# Tracing a nanobody interface with a glyoxalase-like protein

The target was a glyoxalase-like domain-containing protein from Actinomycetes: MSTIKQFQVTFDCADPVRLAAFWCEVLGYVMPEVPEGFATWEECFRSLPPEDAIYFACTDPTDVAPRLLFQRVPEGKVAKNRVHLDVRAGVGLVGDERLATLEAECARLMALGAKHVLTQRADGVNESCITMQDIEGNEFCLA

The starting binder was a nanobody: QVQLVESGGGLVQPGRSLRLSCAASGYIFDLNYMAWYRQAPGKQRELVASIFRSGAASYADSVKGRFTISRDNGKNTVYLQMNSLKPEDTAVYYCNVAFGEYWGQGTQVTVSS

The predicted pose of the binder on its target:
């Protein structure tokens, strides 16, 4: 092998700013500084012609994890995604403590508009995880 | 490999003008938003001006009316015309594109008599 390449994750979406804000809440990521004259990026994007309101991003403030890019597309989601993110919400936890932590995070994200899909309890081989959908229906796991 | 090359900085007397340029090269598919920041010694970096592909622009209050941001979409270049320069405009000026992903190395602007 010659080199390890960097990557970013791109979400095709309907609302780049809103989806970025959700994933900031999930990951602790940050959005860019809002331009002067606007209180929020949502306000800024509403004032723009459509061709300026296509891309948005959020980043790890410690500059370690990959950038998330959000690209507005006209297509809606049709079927289950075949790639998803695993959000490491239960690192170092096992058993009842792990499940309780994941359930608390699930409830927090549901209050922000995410949906619960499936809770898989620990079964002696695998520890618990929770499958969710973000506010645009993209699947991800709490693990 | 994206490269941002700033130019046009220098030493000028108060009341004079400078024009900064930043040319972006390499592949940047999300080049809709370009910005100028500045950082004076011992200060936090601050957003000075920004511009979208359509030409929609915003300015910090401290430079409004004196600075003009513009862009040439054919050359992937952003400009900052700085008029009526004051000593407090002294800073390293940085070009920023792709919502913070790419930064230039900076160009020094010094306003001094």
């Amino acid at each position: 092998m010659s080199t390890i390449k960097q990557f970013q994750v791109t979400f095709d979406c309907a609302d780049p700013v809103r989806l970025a804000a959700f994933w900031c809440e999930v990951l602790g990521y940050v959005m860019p500084e809002v331009p002067e004259g606007f209180a929020t990026w949502e306000e800024c994007f509403r004032s723009l012609p459509p061709e300026d309101a296509i891309y948005f991003a959020c980043t790890d403030p410690t500059d370690v994890a990959p950038r998330l890019l959000f690209q507005r597309v006209p297509e809606g989601k049709v079927a289950k995604n075949r790639v998803h993110l695993d959000v490491r919400a239960g690192v170092g936890l096992v058993g009842d403590e792990r499940l309780a932590t994941l359930e608390a995070e699930c409830a927090r994200l549901m209050a922000l508009g995410a949906k619960h899909v499936l809770t898989q309890r620990a079964d002696g081989v695998n520890e618990s995880c929770i499958t969710m959908q973000d506010i645009e229906g993209n699947e991800f796991c709490l693990a | 490999q994206v490269q941002l090359v700033e130019s046009g900085g220098g030493l000028v007397q108060p009341g004079r003008s400078l024009r900064l340029s930043c040319a972006a090269s390499g592949y940047i598919f999300d080049l809709n938003y370009m910005a100028w920041y500045r950082q004076a010694p011992g200060k936090q970096r601050e957003l000075v001006a920004s511009i979208f592909r359509s030409g929609a622009a915003s300015y910090a209050d401290s430079v409004k009316g004196r600075f003009t941001i513009s862009r040439d979409n054919g050359k992937n270049t952003v400009y900052l015309q700085m008029n009526s320069l004051k000593p407090e405009d002294t800073a390293v000026y940085y070009c920023n594109v792709a919502f913070g992903e790419y930064w230039g190395q900076g160009t020094q602007v010094t306003v001094s008599s």

Residues are numbered sequentially along each chain, with no antibody scheme. Nothing was measured: all structures and outcomes were computed predictions.

The site combined the target's strand residues Tyr55, Phe56 and Leu69, helical residues including Trp41 and Asp52, and loops bearing Pro32 to Glu36 and Arg67. Among the nanobody's binding loops, CDR1 and CDR3 both reached target Tyr55 and Arg67, while CDR2 lay against the helical region. Each mutant was built on the best design so far and compared with it.

## 1. Position 53

Histidine went in place of Arg53, a CDR2 residue that only grazed target Asp52. The mutation was predicted to diminish binding and was dropped. Histidine stayed equally peripheral, while binder Leu47 lost contact with target Glu33. The local contacts offered little explanation.

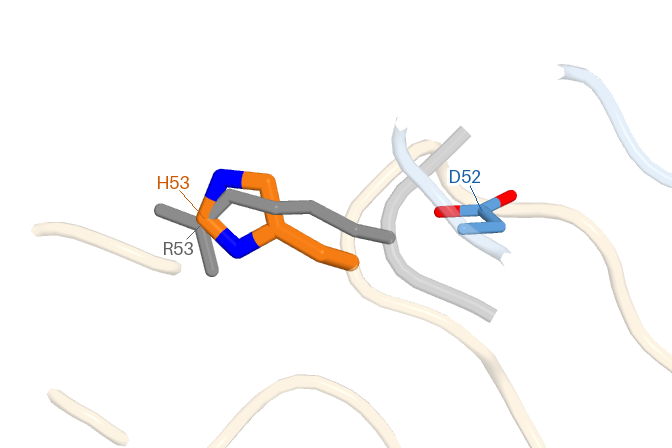
Histidine (orange) in place of Arg53 (gray), beside target Asp52 (blue). Each close-up shows one of several predicted models, with close polar atoms joined by dashes; the text counts only contacts that most of the models share.

## 2. Positions 98, 99 and 101

CDR3 received glycine in place of Ala98, tyrosine in place of Phe99 and glutamine in place of Glu101. Target Arg67 had formed a hydrogen bond with the Ala98 backbone and a salt bridge with Glu101, while Phe99 sat among target Pro32, Trp41, Tyr55 and Phe56.

Together the mutations were predicted to boost binding, and all were carried forward. Tyr99 kept the ring's contacts, reached target Ala57 and hydrogen-bonded to the backbone of target Tyr55. Gln101 and the Gly98 backbone hydrogen-bonded to target Arg67. The added hydroxyl may have anchored the ring, but no mutation was tested alone.

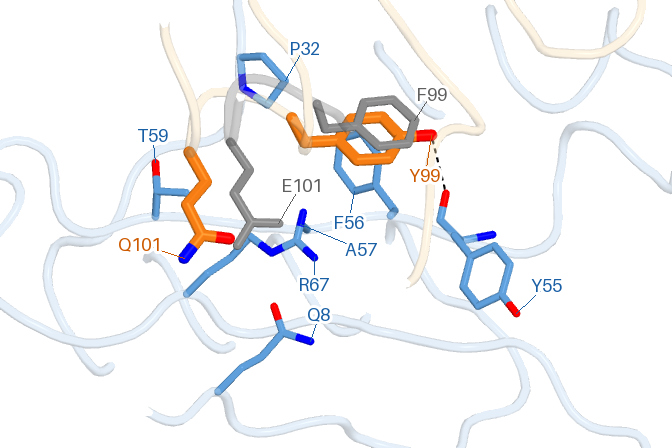
Tyrosine in place of Phe99 and glutamine in place of Glu101, with target residues including Tyr55, Ala57 and Arg67.

## 3. Positions 29, 30 and 52

This mutant had tyrosine in place of Phe29, asparagine in place of Asp30 and leucine in place of Phe52. In CDR1, Phe29 had touched target Tyr55 and Leu69, and Asp30 had paired with target Arg67. In CDR2, Phe52 had covered target Cys44, Phe45, Leu48 and Asp52.

Predicted binding diminished sharply, and the set was discarded. The nanobody shifted, with Tyr29 and Asn30 against target Tyr55 and Leu52 against target Pro35 and Trp41. New contacts, including a salt bridge from binder Arg53 to target Asp52, apparently could not replace the original packing and charge pairing.

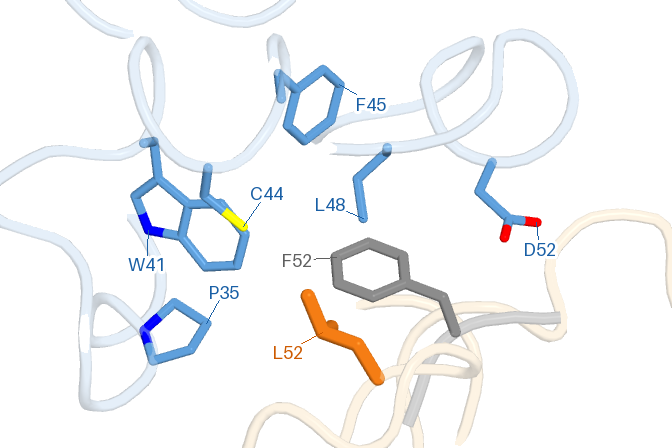
Leucine in place of Phe52, with target residues including Pro35, Trp41, Cys44 and Leu48.

## 4. Position 98

Tyrosine was put in place of Gly98, whose backbone hydrogen-bonded to target Arg67. This was predicted to diminish binding greatly, so glycine stayed. The bond survived and the ring rested against that arginine, leaving the loss unexplained by contacts. Perhaps the loop accommodated bulk poorly.

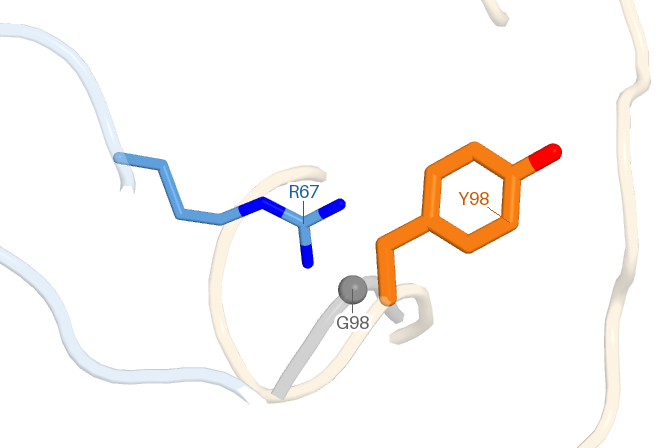
Tyrosine in place of Gly98, beside target Arg67.

## 5. Positions 56, 98 and 99

Proline in place of Ala56 accompanied two reversions, alanine in place of Gly98 and phenylalanine in place of Tyr99. Ala56 had skimmed target Leu48 and Asp52, Gly98 had bonded to target Arg67, and Tyr99 to the backbone of target Tyr55.

The combination was predicted to diminish binding and was not kept. Pro56 leaned on target Leu48, Ala98 preserved the backbone bond, and Phe99 retained its packing but lost the hydrogen bond. That fitted a useful role for the hydroxyl without isolating it.

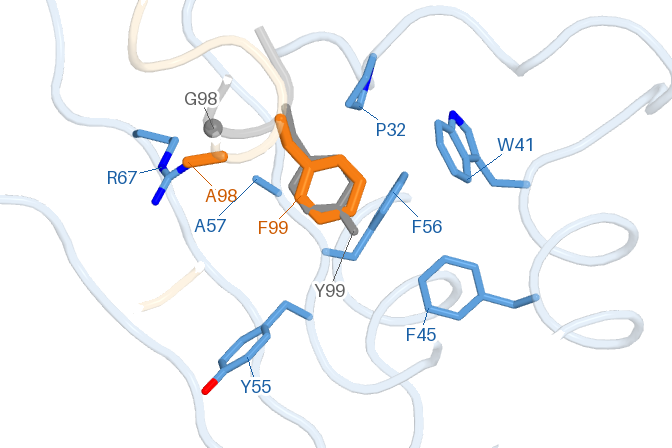
Phenylalanine in place of Tyr99 and alanine in place of Gly98, with target residues including Tyr55, Phe56 and Arg67.

## 6. Position 54

Aspartate went in place of Ser54, which hydrogen-bonded to target Asp52 through both backbone and side chain. Binding was predicted to diminish severely, and serine was retained. No reliable binding pose emerged, plausibly because the mutation brought two negative charges together.

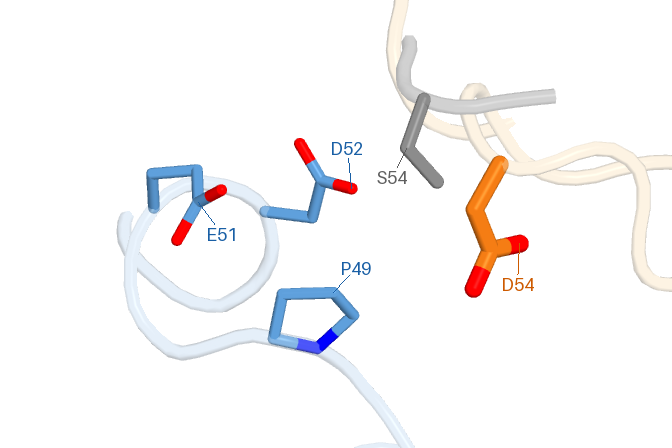
Aspartate in place of Ser54, with target Pro49, Glu51 and Asp52.

## 7. Position 29

Serine was tried in place of Phe29, whose ring lay against target Tyr55 and Leu69. The mutation was predicted to boost binding and joined the best design so far. Serine touched the same residues, suggesting that the ring was unnecessary and a smaller side chain let CDR1 settle more comfortably.

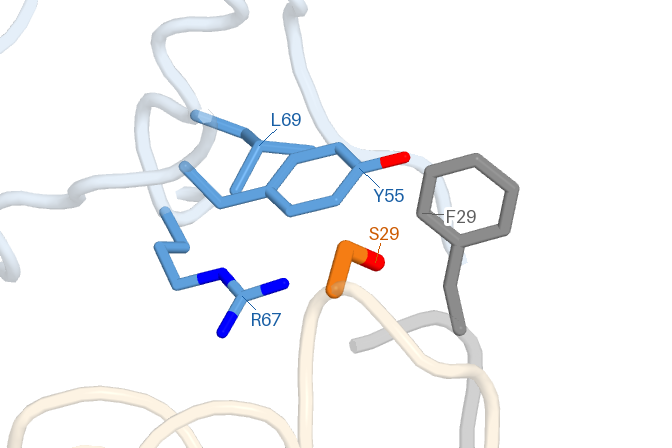
Serine in place of Phe29 near target Tyr55, Arg67 and Leu69, with the old binder overlaid on the new pose.

## 8. Position 29

Aspartate came in place of Ser29, the neighbor of target Tyr55 and Leu69. Predicted binding was essentially unchanged, so serine stayed. Aspartate exchanged that packing for a hydrogen bond to target Gln8 and a salt bridge to target Arg67, apparently an even trade.

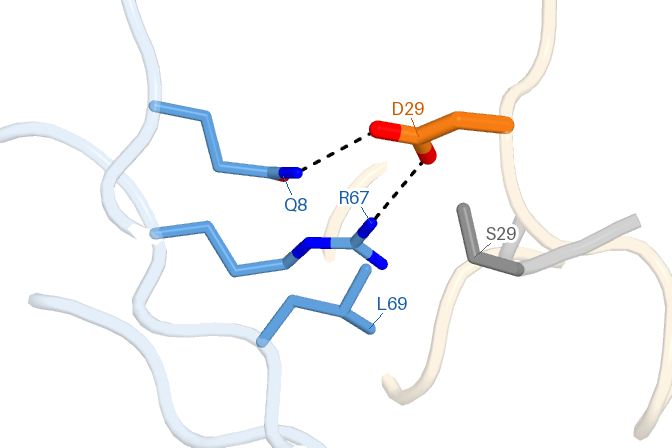
Aspartate in place of Ser29 near target Gln8, Arg67 and Leu69, with the old binder overlaid on the new pose.

## 9. Position 59

CDR2 received leucine in place of Tyr59, which only brushed target Glu36. A boost in binding was predicted, and leucine was carried forward. It made just as little contact, but binder Ser58 gained a hydrogen bond to the backbone of target Glu36, so the benefit may have been indirect.

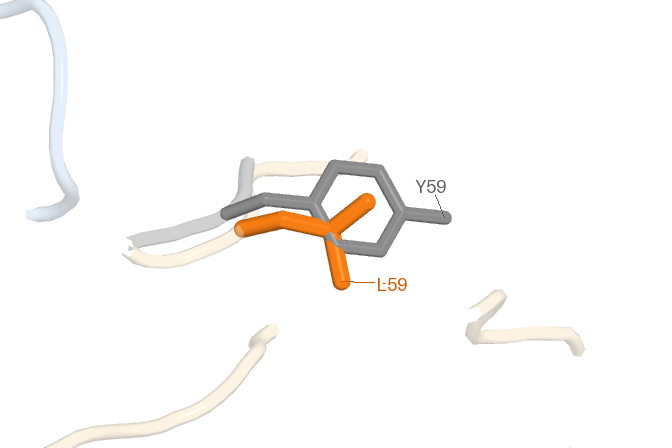
Leucine in place of Tyr59, with no target residue close enough to be drawn.

## 10. Position 30

Proline went in place of Asp30, the salt-bridge partner of target Arg67. This was predicted to diminish binding and was set aside. Pro30 met target Tyr55, while binder Ile28 and Ser29 lost their packing. The missing charge probably mattered, and proline's rigid backbone may also have disturbed CDR1.

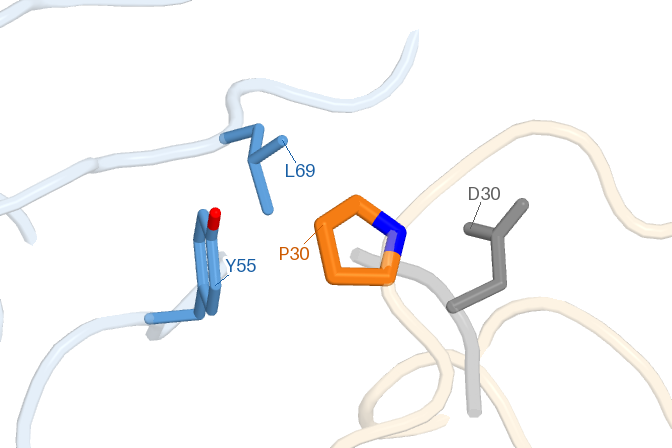
Proline in place of Asp30 near target Tyr55 and Leu69, with the old binder overlaid on the new pose.

## 11. Position 32

CDR1 received aspartate in place of Asn32, which hydrogen-bonded to the backbone of target Asp52. Predicted binding diminished, so asparagine remained. Asp32 lay against target Tyr55 without that bond, and binder Tyr33 lost contact with target Pro35. Unlike an amide, a carboxylate cannot donate a hydrogen bond, which may explain the loss.

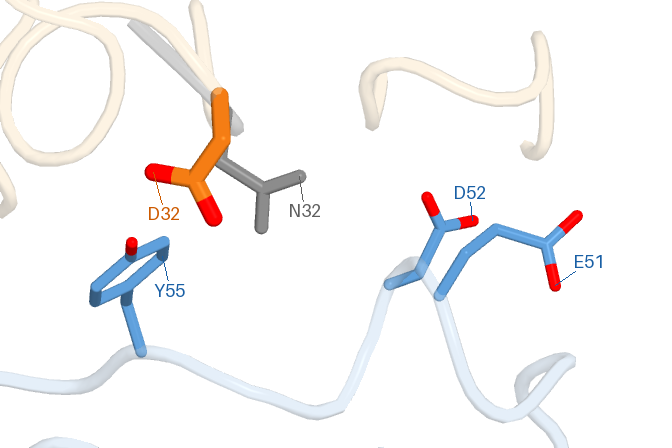
Aspartate in place of Asn32, with target Glu51, Asp52 and Tyr55.

## 12. Position 50

Lysine was put in place of Ser50, a CDR2 residue that scarcely reached target Pro35. The mutant was predicted to diminish binding greatly and was dropped. Lysine pressed against that proline, but binder Tyr33, Leu47 and Phe52 lost contact with target Pro35, Glu33 and Cys44, respectively. The long, charged side chain probably crowded its neighbors.

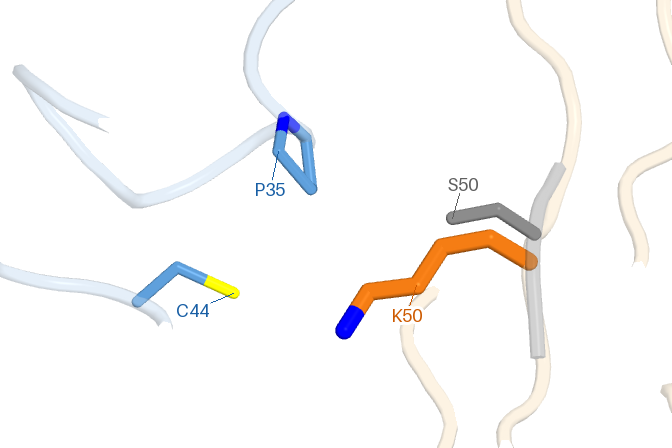
Lysine in place of Ser50, with target Pro35 and Cys44.

## 13. Positions 50, 98 and 99

This mutant combined lysine in place of Ser50, glutamate in place of Gly98 and phenylalanine in place of Tyr99. The old residues had, respectively, grazed target Pro35, bonded to target Arg67 and nestled against target Pro32 and Tyr55 to Ala57.

Binding was predicted to diminish steeply, and none was kept. The pose was too uncertain to assign contacts. Lys50 had been harmful alone and may have contributed here.

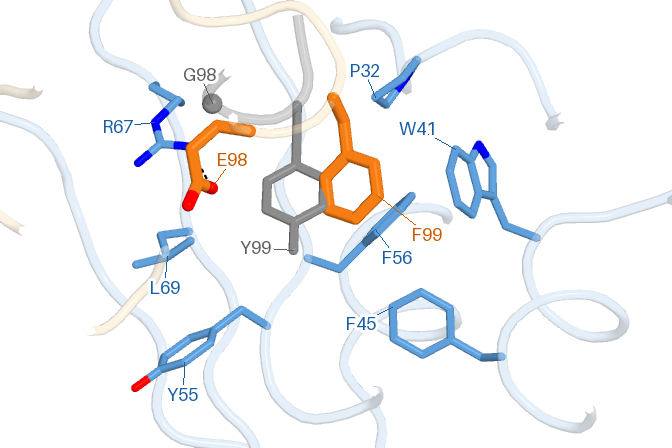
Phenylalanine in place of Tyr99 and glutamate in place of Gly98, with target residues including Trp41, Tyr55 and Arg67.

## 14. Position 29

Leucine went in place of Ser29, which contacted target Tyr55 and Leu69. The prediction was diminished binding, so serine stayed. Despite its size, leucine only skimmed those residues and target Gln8, and binder Ile28 lost its hold on target Tyr55. As with phenylalanine, hydrophobic bulk seemed a poor fit.

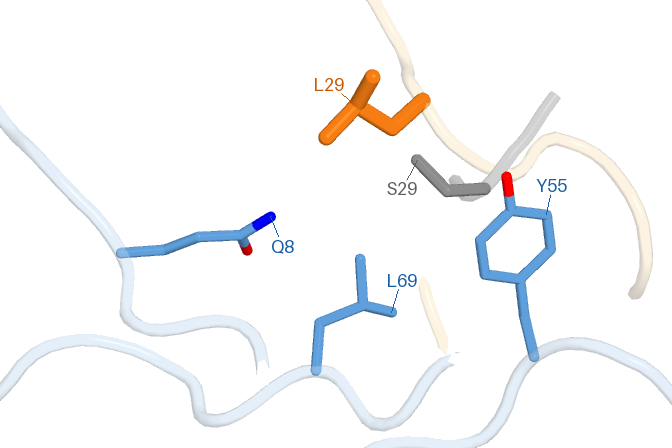
Leucine in place of Ser29, with target Gln8, Tyr55 and Leu69.

## 15. Positions 33, 53 and 101

The mutations were leucine in place of Tyr33, histidine in place of Arg53 and valine in place of Gln101. Tyr33 had rested on target Pro35 and Trp41, Arg53 had brushed target Asp52, and Gln101 had lain against target Thr59 and Arg67.

Together they were predicted to diminish binding substantially and were discarded. Leu33 kept only target Trp41, while His53 and Val101 kept their predecessors' partners. Lost aromatic packing may have added to the cost already seen for His53.

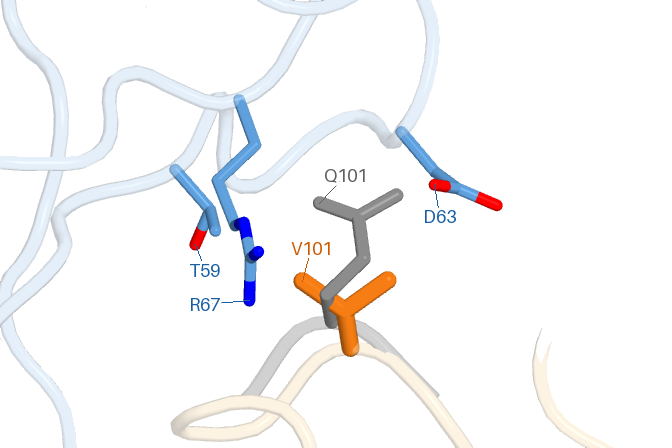
Valine in place of Gln101, with target Thr59, Asp63 and Arg67.

## 16. Position 30

Glutamine was tried in place of Asp30, which paired with target Arg67. It was predicted to diminish binding, and aspartate remained. Gln30 hardly reached target Gln8 and Arg67, and binder Ile28 lost contact with target Tyr55. As with proline, losing the salt bridge was a likely cause.

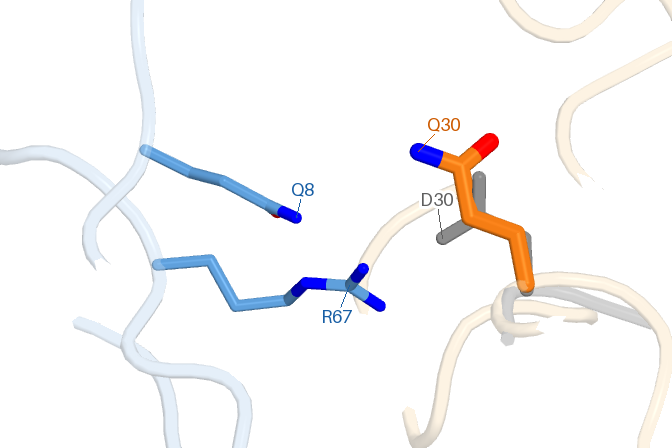
Glutamine in place of Asp30, with target Gln8 and Arg67.

## The resulting design and its lessons

The overall best was mutant 9, carrying Ser29, Leu59, Gly98, Tyr99 and Gln101, which together were predicted to boost binding greatly over the start. Its interface was modelled with confidence.

Its sequence was: QVQLVESGGGLVQPGRSLRLSCAASGYISDLNYMAWYRQAPGKQRELVASIFRSGAASLADSVKGRFTISRDNGKNTVYLQMNSLKPEDTAVYYCNVGYGQYWGQGTQVTVSS

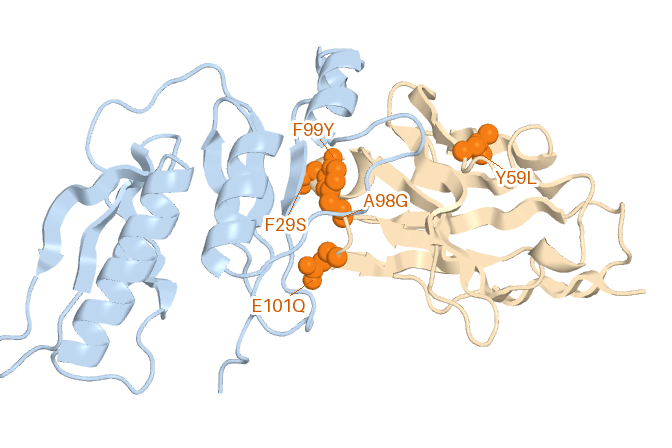
The final complex, with the target pale blue, the binder pale orange and side chains that differ from the start as orange spheres.

The predictions favored aromatic residues at binder positions 33, 52 and 99: Tyr33 against target Pro35 and Trp41, Phe52 on the helical patch around target Cys44, and Tyr99 along the target strand from Tyr55 to Ala57. These were only changed in combinations, so their individual weights remained uncertain.

Around them, the favored polar partners were binder Asp30 for target Arg67, and neutral hydrogen bonders, binder Asn32 and Ser54, for target Asp52. The best models had a small polar residue at binder position 29, serine at 50, arginine at 53, leucine at 59, glycine at 98 and glutamine at 101. The predictions argued against acidic side chains at 32 or 54, losing the charge at 30, hydrophobic bulk at 29, and large side chains at 50 or 98, even when these added a contact.